Side-chain swaps in a minibinder against octopus bis(5'-nucleosyl)-tetraphosphatase

The target is bis(5'-nucleosyl)-tetraphosphatase [asymmetrical] from Octopus.

Target sequence: MTAQVAAAGLIVYRRLHSQIEYLLLKHSYGRKHWTPPKGHVDPGEKEFDTALRETYEEAGLDKTQMILDETFHIEIFYPVKDASKRVIYWLSQVKDPNVKVTLSSEHSDFKWCSLKEALDIVEFHNTRDIFNKATAHLEKKSA

Starting minibinder: MTAQELIEEIVNYAREVAIKARSKEYRKAADELLKKYKGYFTSSEMKELENRLFDLYIAFYVQ

In silico complex, binder last:
């Protein structure tokens, strides 16, 4: 039996002294993988609501602390044994660049990363690519 | 039932859990399976089971 698994998350960024930095969370279980906040879509849940919920649960950031860009999203597709997986990310900016990040037990660390730093620490290529696309989008908006 | 056949059944069950469960629920289920079957397998078979459950976790929740 083949099933499709859906996950959703937010590429969370801040602007600090005119530089864009992305929020990355270090997974507690398994190898030292870093990703944006994300998680499985619950039955009956809209993917955007999943992204907001998971960001609150994993980083302690609610939507009142962020400026959400619902016009931009990135999808990643890849096979997972006898299932397929789709991860969709939206983009959001924290209103306060010094906002407190509060981790759950699912993550052991967080880091605000420049584009270069994000590309260096994220192991999965498809996940790395989202930061290139997000940066390109943000540079167009501020041109 | 051979050890390999039982390992495959355990992994199939874990996959069904991974399809619908969140990360913490899967990790709890995987830990319970390892406890339940401790002593049923040789050391190398237990390591294989551990590796297969870990590979499922990475595939479903980390990627």

All structures and changes in binding described here are computed predictions, and none has been measured.

Candidate 1. Swapping Phe54 to Trp, in the binder's third helix, is predicted to be beneficial. The starting design has no reliable placement on the target, whereas this one docks with Trp54 against the target's loop residues Tyr29 and Gly30. The broad indole ring may give that loop a surface to rest on, although there are no earlier contacts to compare. This candidate becomes the incumbent, the design on which further swaps are made.

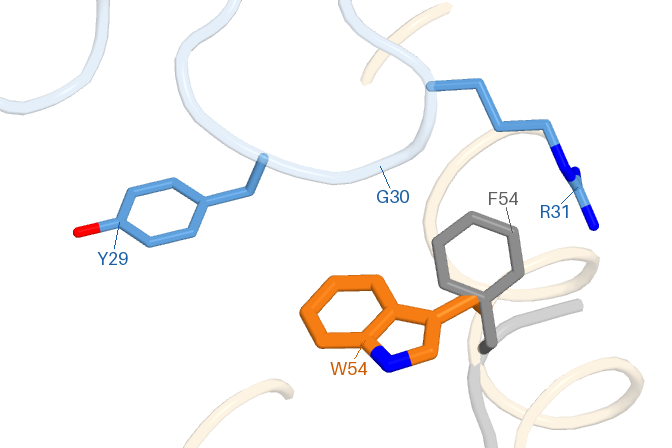
Binder Phe54 to Trp beside target Tyr29, Gly30 and Arg31, with the old side chain in gray, the new one in orange and target residues in blue. The close-ups each come from a single predicted structure, whose polar contacts are dashed; a bond that most other predictions lack is treated as absent in the text.

Candidate 2. With Phe60 to Ser, also in the third helix, predicted affinity falls sharply. Phe60 lies against the target's strand residues Val5 and Val80, with backbone hydrogen bonds to target His40 and Lys85. The serine version cannot be placed with confidence, probably because a small polar side chain leaves the hydrophobic valines uncovered. Phe60 stays.

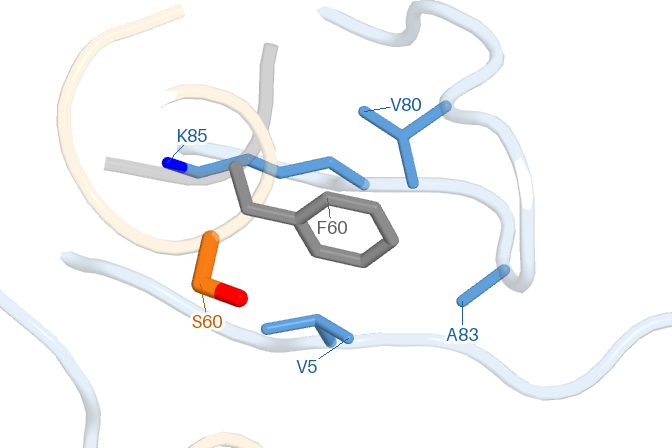
Binder Phe60 to Ser, with target Val5, Val80, Ala83 and Lys85.

Candidate 3. Asn12 to Asp, in the first helix, is predicted to be neutral. Asn12 only grazes target Lys81, and the aspartate makes no lasting contact. A negative charge near a lysine could form a salt bridge, but no stable one appears, which suggests that this position is peripheral. The incumbent is unchanged.

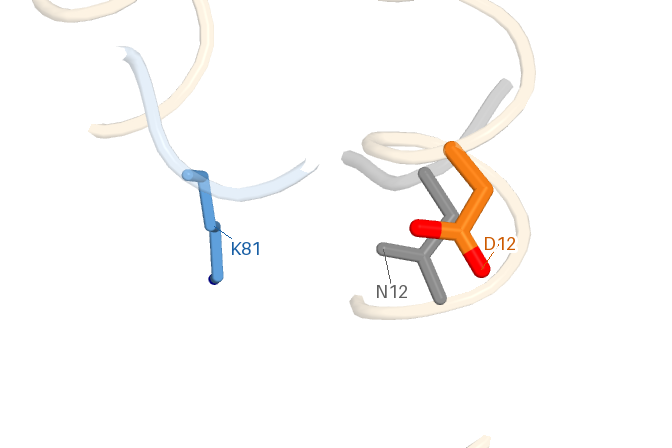
Binder Asn12 to Asp, with target Lys81.

Candidate 4. Arg22 to Asn, in the loop after the binder's first helix, leaves predicted affinity about level. Arg22 forms salt bridges with target Asp42 and Glu54 but also sits near the positive charge of target Arg53. Asn22 has no persistent partner, and binder Arg15 loses its hydrogen bond to the backbone of target Lys81. Relief from repulsion may offset the lost attractions. The incumbent keeps Arg22.

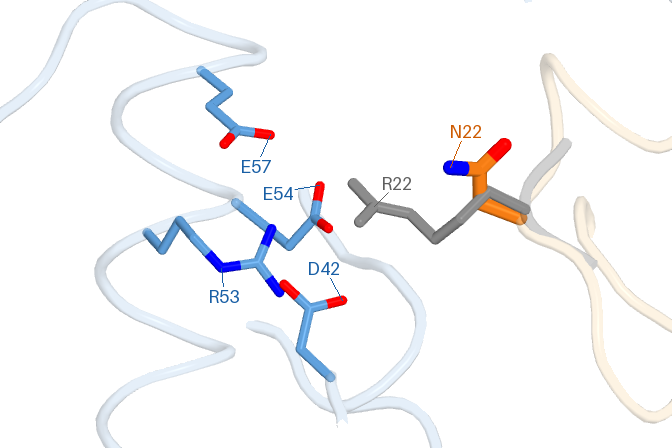
Binder Arg22 to Asn, with target Asp42, Arg53, Glu54 and Glu57.

Candidate 5. Tyr57 to Glu, in the third helix, is expected to hurt badly. The binder's tyrosine rests against target Tyr29, and with glutamate there is no dependable docked arrangement. The likely cause is the exchange of an aromatic packing surface for a charged group that is costly to shield from water. The swap is dropped.

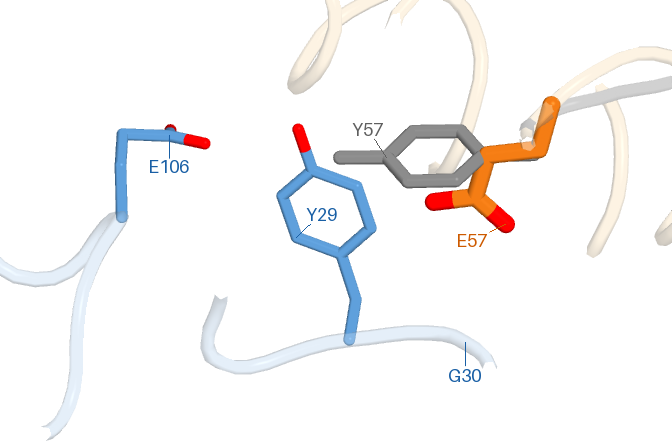
Binder Tyr57 to Glu, with target Tyr29, Gly30 and Glu106.

Candidate 6. Ala18 to Thr and Ile19 to Gly in the first helix come together with Arg27 to Glu in the second, and the candidate ranks far lower. In the incumbent, Ala18 brushes target His40, Ile19 contacts target Ala3 and Ala83, and Arg27 lies on target Tyr29 while forming a salt bridge with target Glu106. The variant has no reliable placement. Glycine removes a hydrophobic side chain and tends to loosen helices, and glutamate could repel Glu106, but the blame cannot be assigned to any one swap. None is kept.

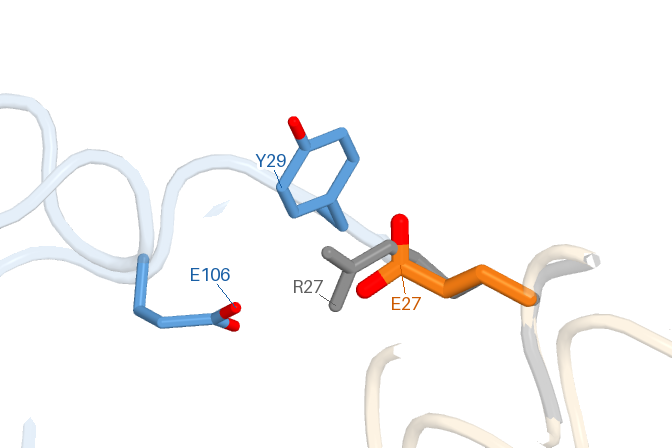
Binder Arg27 to Glu, with the variant overlaid on the earlier design's pose beside target Tyr29 and Glu106.

Candidate 7. Arg15 to Phe, Arg27 to Gln and Trp54 to His, one in each helix, are together predicted to be advantageous. Arg15 hydrogen-bonds to the backbone of target Lys81 but brings like charges close, whereas Phe15 spreads over target Val80, Lys81, Asp82 and Ala83. Gln27 stays on target Tyr29 without the salt bridge to Glu106, and His54 touches target Gly30 where tryptophan also reaches Tyr29. Elsewhere, binder Ala21 gains a backbone hydrogen bond to target His40, binder Lys24 meets target Glu106, and binder Asp31 hydrogen-bonds to target Tyr29. The binder gives up hydrogen bonds from Ser23 to target Glu106 and from Ala59 to target Lys85, along with the contact of its Ile58 with target Gly30. Trading repulsion for packing at position 15 is a plausible contributor, but no swap is isolated. All three pass into the new incumbent.

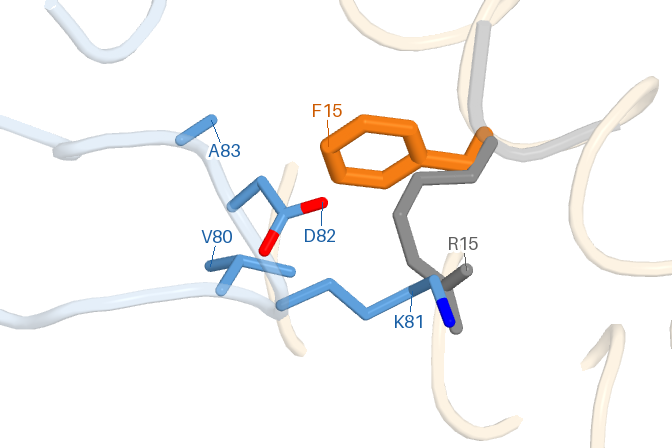
Binder Arg15 to Phe, with target Val80, Lys81, Asp82 and Ala83.

Candidate 8. On swapping Val62 to Ala, at the end of the third helix, predicted affinity rises. Valine contacts target His33 and Phe124 and has a backbone hydrogen bond to target Lys38; alanine sits against target His27 instead. A lone methyl group may let the helix end settle more comfortably, and alanine generally suits a helix better than branched valine does. Ala62 is carried forward.

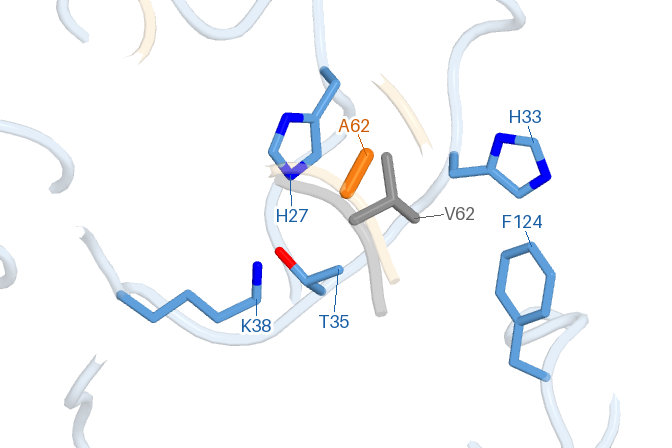
Binder Val62 to Ala, with target His27, His33, Thr35, Lys38 and Phe124.

Candidate 9. His54 to Trp is predicted to be tolerated, with no clear gain or loss. In the current incumbent, His54 already reaches target Tyr29 and Gly30. Tryptophan keeps those contacts and extends to target Arg31, but the smaller ring seems to cover enough of this loop. His54 remains.

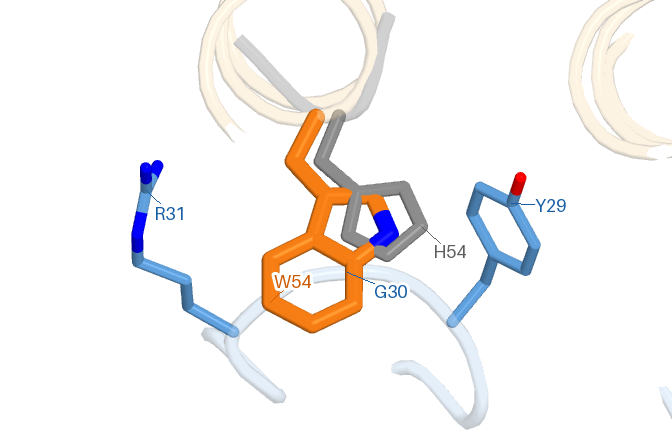
Binder His54 to Trp, with target Tyr29, Gly30 and Arg31.

Candidate 10. The combination of Gln27 to Ala, Tyr57 to Phe and Phe60 to Tyr is predicted to be severely damaging. Binder Gln27 and Tyr57 both lean on target Tyr29, Tyr57 hydrogen-bonds to target His27, and Phe60 covers target Val5 and Val80. The swaps shorten the first side chain, strip the hydroxyl from the second and add one to the third, and no convincing docking remains. This candidate alone cannot show which change matters. The incumbent stands.

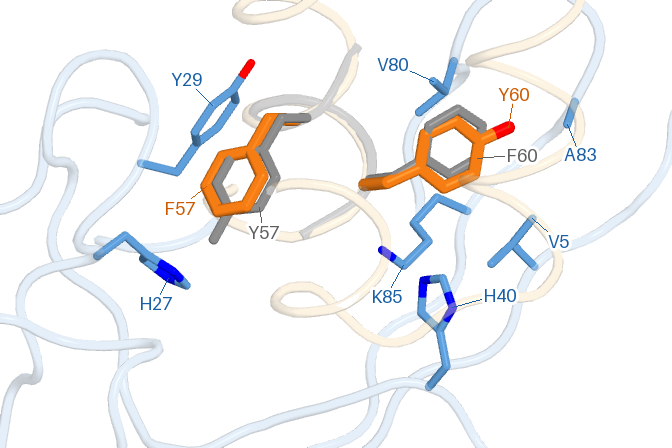
Binder Phe60 to Tyr and Tyr57 to Phe, with target residues including Val5, His27, Tyr29 and Val80.

Candidate 11. Phe60 to Tyr, now on its own, ranks far lower. The packing on target Val5 and Val80 and the backbone hydrogen bonds to target His40 and Lys85 give way to an uncertain placement. The added hydroxyl presumably lacks room or a polar partner in this hydrophobic site. This swap would be enough to explain candidate 10, though it does not clear the other two. Phe60 is retained.

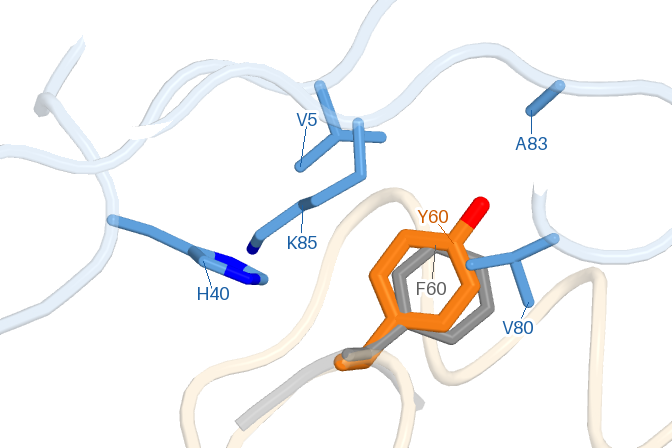
Binder Phe60 to Tyr, with target Val5, His40, Val80, Ala83 and Lys85.

Candidate 12. Ala62 to Lys makes predicted affinity fall steeply. Alanine fits against target His27, while the lysine variant finds no well-defined position on the target. Its long side chain probably crowds the site, and its charge may be unwelcome near target Lys38. The incumbent keeps alanine.

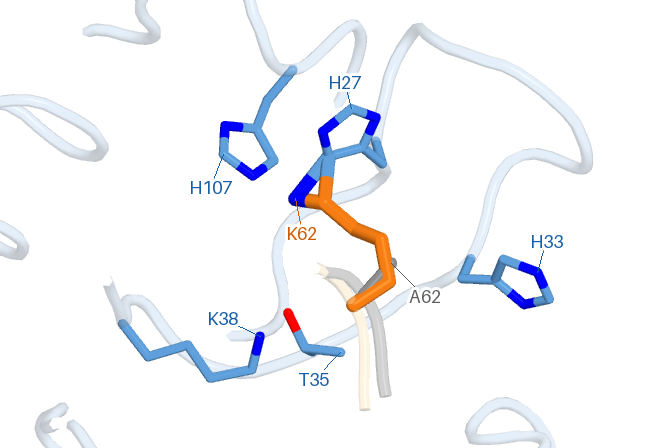
Binder Ala62 to Lys, with target His27, His33, Thr35, Lys38 and His107.

Candidate 13. Ala62 to Gln is predicted to be strongly deleterious. The arrangement with alanine against target His27 is again replaced by one that cannot be trusted. Glutamine is uncharged, so size is the simpler explanation for this position: valine, lysine and glutamine are all larger than alanine and all rank below it. The swap is discarded.

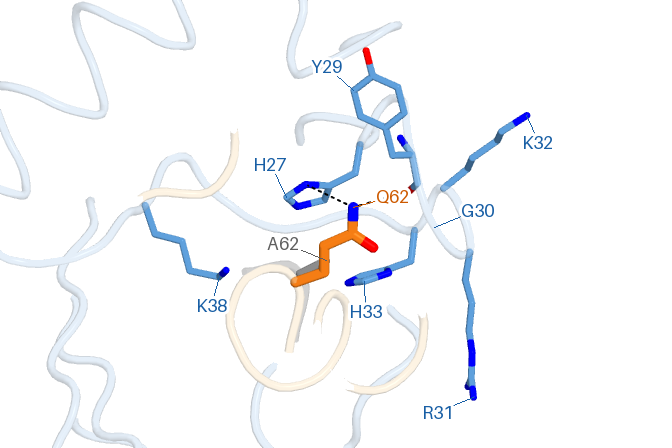
Binder Ala62 to Gln, with target residues including His27, Tyr29, His33 and Lys38.

Candidate 14. Phe15 to Ile, in the first helix, is expected to hurt a great deal. The phenyl ring spans target Val80, Lys81 and Ala83, whereas isoleucine reaches only Lys81. Binder Ile19 picks up target Ala83 and binder Leu56 picks up target Lys81, but Phe60 loses its backbone hydrogen bond to target His40. Hydrophobicity alone appears insufficient here, and the reach and flat face of the ring may be what suits this stretch. Phe15 stays.

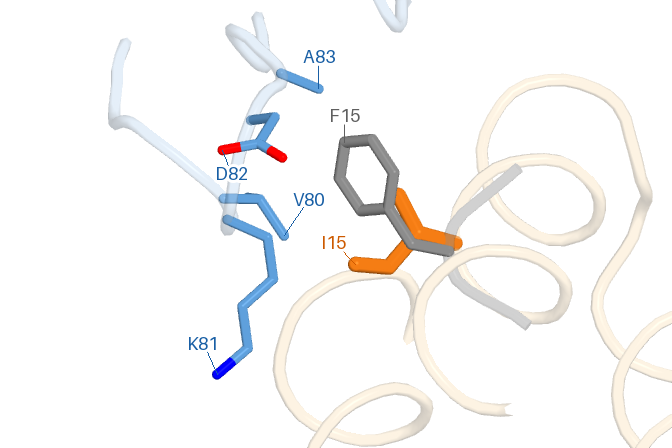
Binder Phe15 to Ile, with target Val80, Lys81, Asp82 and Ala83.

Candidate 15. With Ile58 to Asp, in the third helix, the design ranks higher. Isoleucine contacts target Arg31, His33 and Phe124. Aspartate lets go of Phe124, keeps the others and adds a hydrogen bond to the backbone of Arg31, while binder Tyr57 gains contact with target Gly30. A short hydrogen-bond acceptor seems to match this polar, positively charged loop better than a hydrocarbon does. This candidate becomes the incumbent.

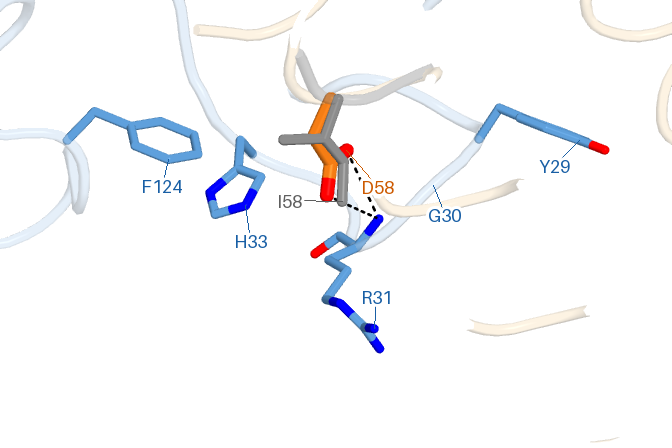
Binder Ile58 to Asp, with target Tyr29, Gly30, Arg31, His33 and Phe124.

Candidate 16. His54 to Trp, this time with Asp58 present, is predicted to be deleterious. Either ring lies on target Tyr29 and Gly30, so the differences arise elsewhere. Binder Asp31 loses its hydrogen bond and packing with target Tyr29, and binder Tyr57 leaves target Gly30, although binder Ser23 gains a hydrogen bond to target Glu106. Since the same swap is neutral in candidate 9, the bulkier ring may disturb its neighbours only once Asp58 holds the loop. His54 is kept.

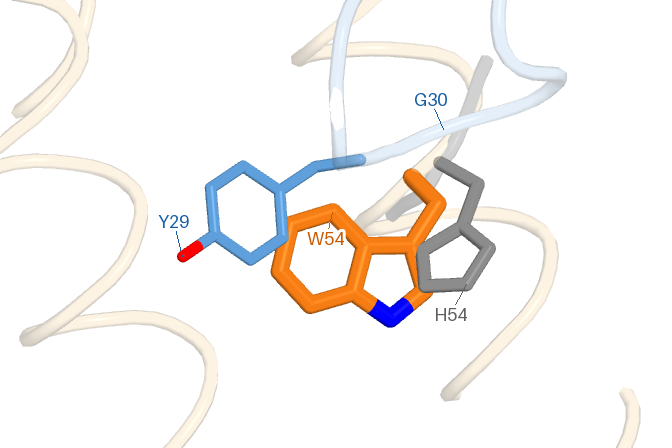
Binder His54 to Trp, with target Tyr29 and Gly30.

Candidate 17. Asp55 to Met, in the third helix, ranks about the same as the incumbent. Aspartate forms a salt bridge with target Arg31, which methionine only skims. The ion pair apparently adds little, perhaps because water competes for it or because binder Asp58 also engages that arginine. The swap is not adopted.

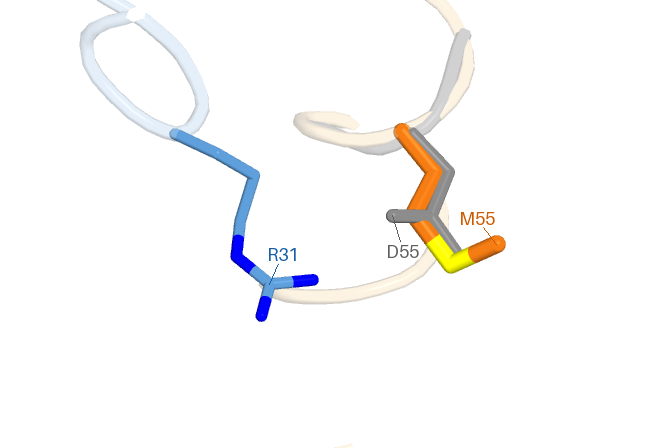
Binder Asp55 to Met, with target Arg31.

Candidate 18. For Gln63 to Ala, at the binder's C-terminus, predicted affinity falls. Both residues lie against target Tyr78 and Phe124, and alanine even adds a backbone hydrogen bond to target Lys38, so the contacts do not explain the decline. Gln63 stays.

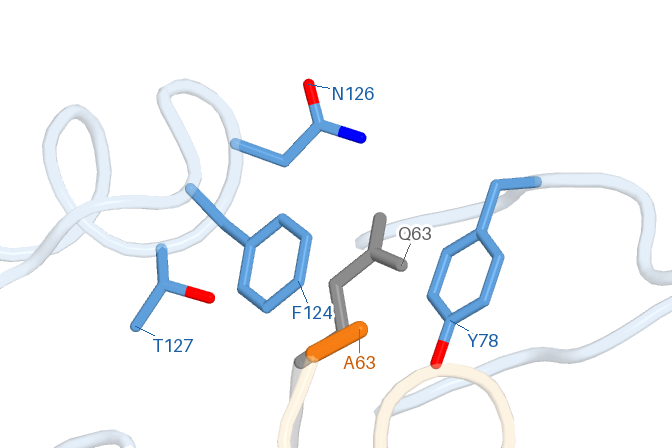
Binder Gln63 to Ala, with target Tyr78, Phe124, Asn126 and Thr127.

The best design overall is candidate 15, which ranks far higher than the start and has a confidently predicted interface. Its net swaps are Arg15 to Phe, Arg27 to Gln, Phe54 to His, Ile58 to Asp and Val62 to Ala.

Final minibinder: MTAQELIEEIVNYAFEVAIKARSKEYQKAADELLKKYKGYFTSSEMKELENRLHDLYDAFYAQ

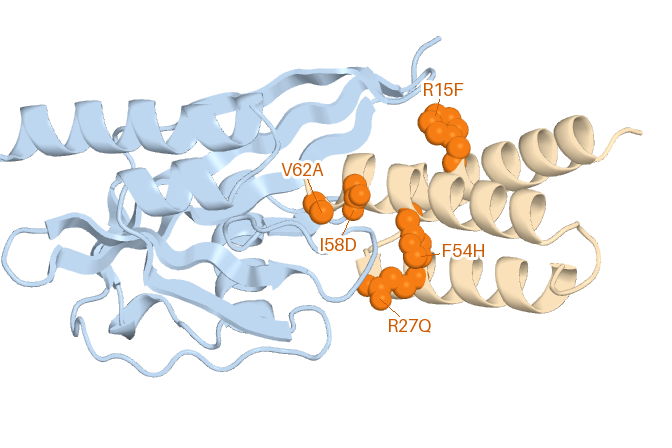
The whole final complex, with the target in pale blue, the binder in pale orange and the side chains that differ from the start as orange spheres.

The predictions favor a binder that covers the target's surface around Val80 with phenylalanine rings. Binder Phe60 sits on target Val5 and Val80, and neither serine nor tyrosine can stand in for it. Binder Phe15 lies along target Val80 to Ala83, where isoleucine does much worse.

Along the target's His27 to His33 stretch, they favor a mix of rings and hydrogen-bonding groups. Binder position 57 is best left as tyrosine, with glutamate to be avoided, while position 58 prefers aspartate, which bonds to the loop backbone, over isoleucine. Histidine suffices at position 54: tryptophan improves on the starting phenylalanine but ranks below histidine once Asp58 is present. Binder Gln27 and Asp31 also contact target Tyr29, though neither is tested alone.

At the binder's C-terminal end, the predictions favor a very small side chain at position 62, with long ones especially to be avoided, and glutamine over alanine at position 63. The salt bridges from binder Arg22 and Asp55 can each be given up with little change in predicted affinity, so close fit at the aromatic positions and the helix end appears to matter more than these charge pairs.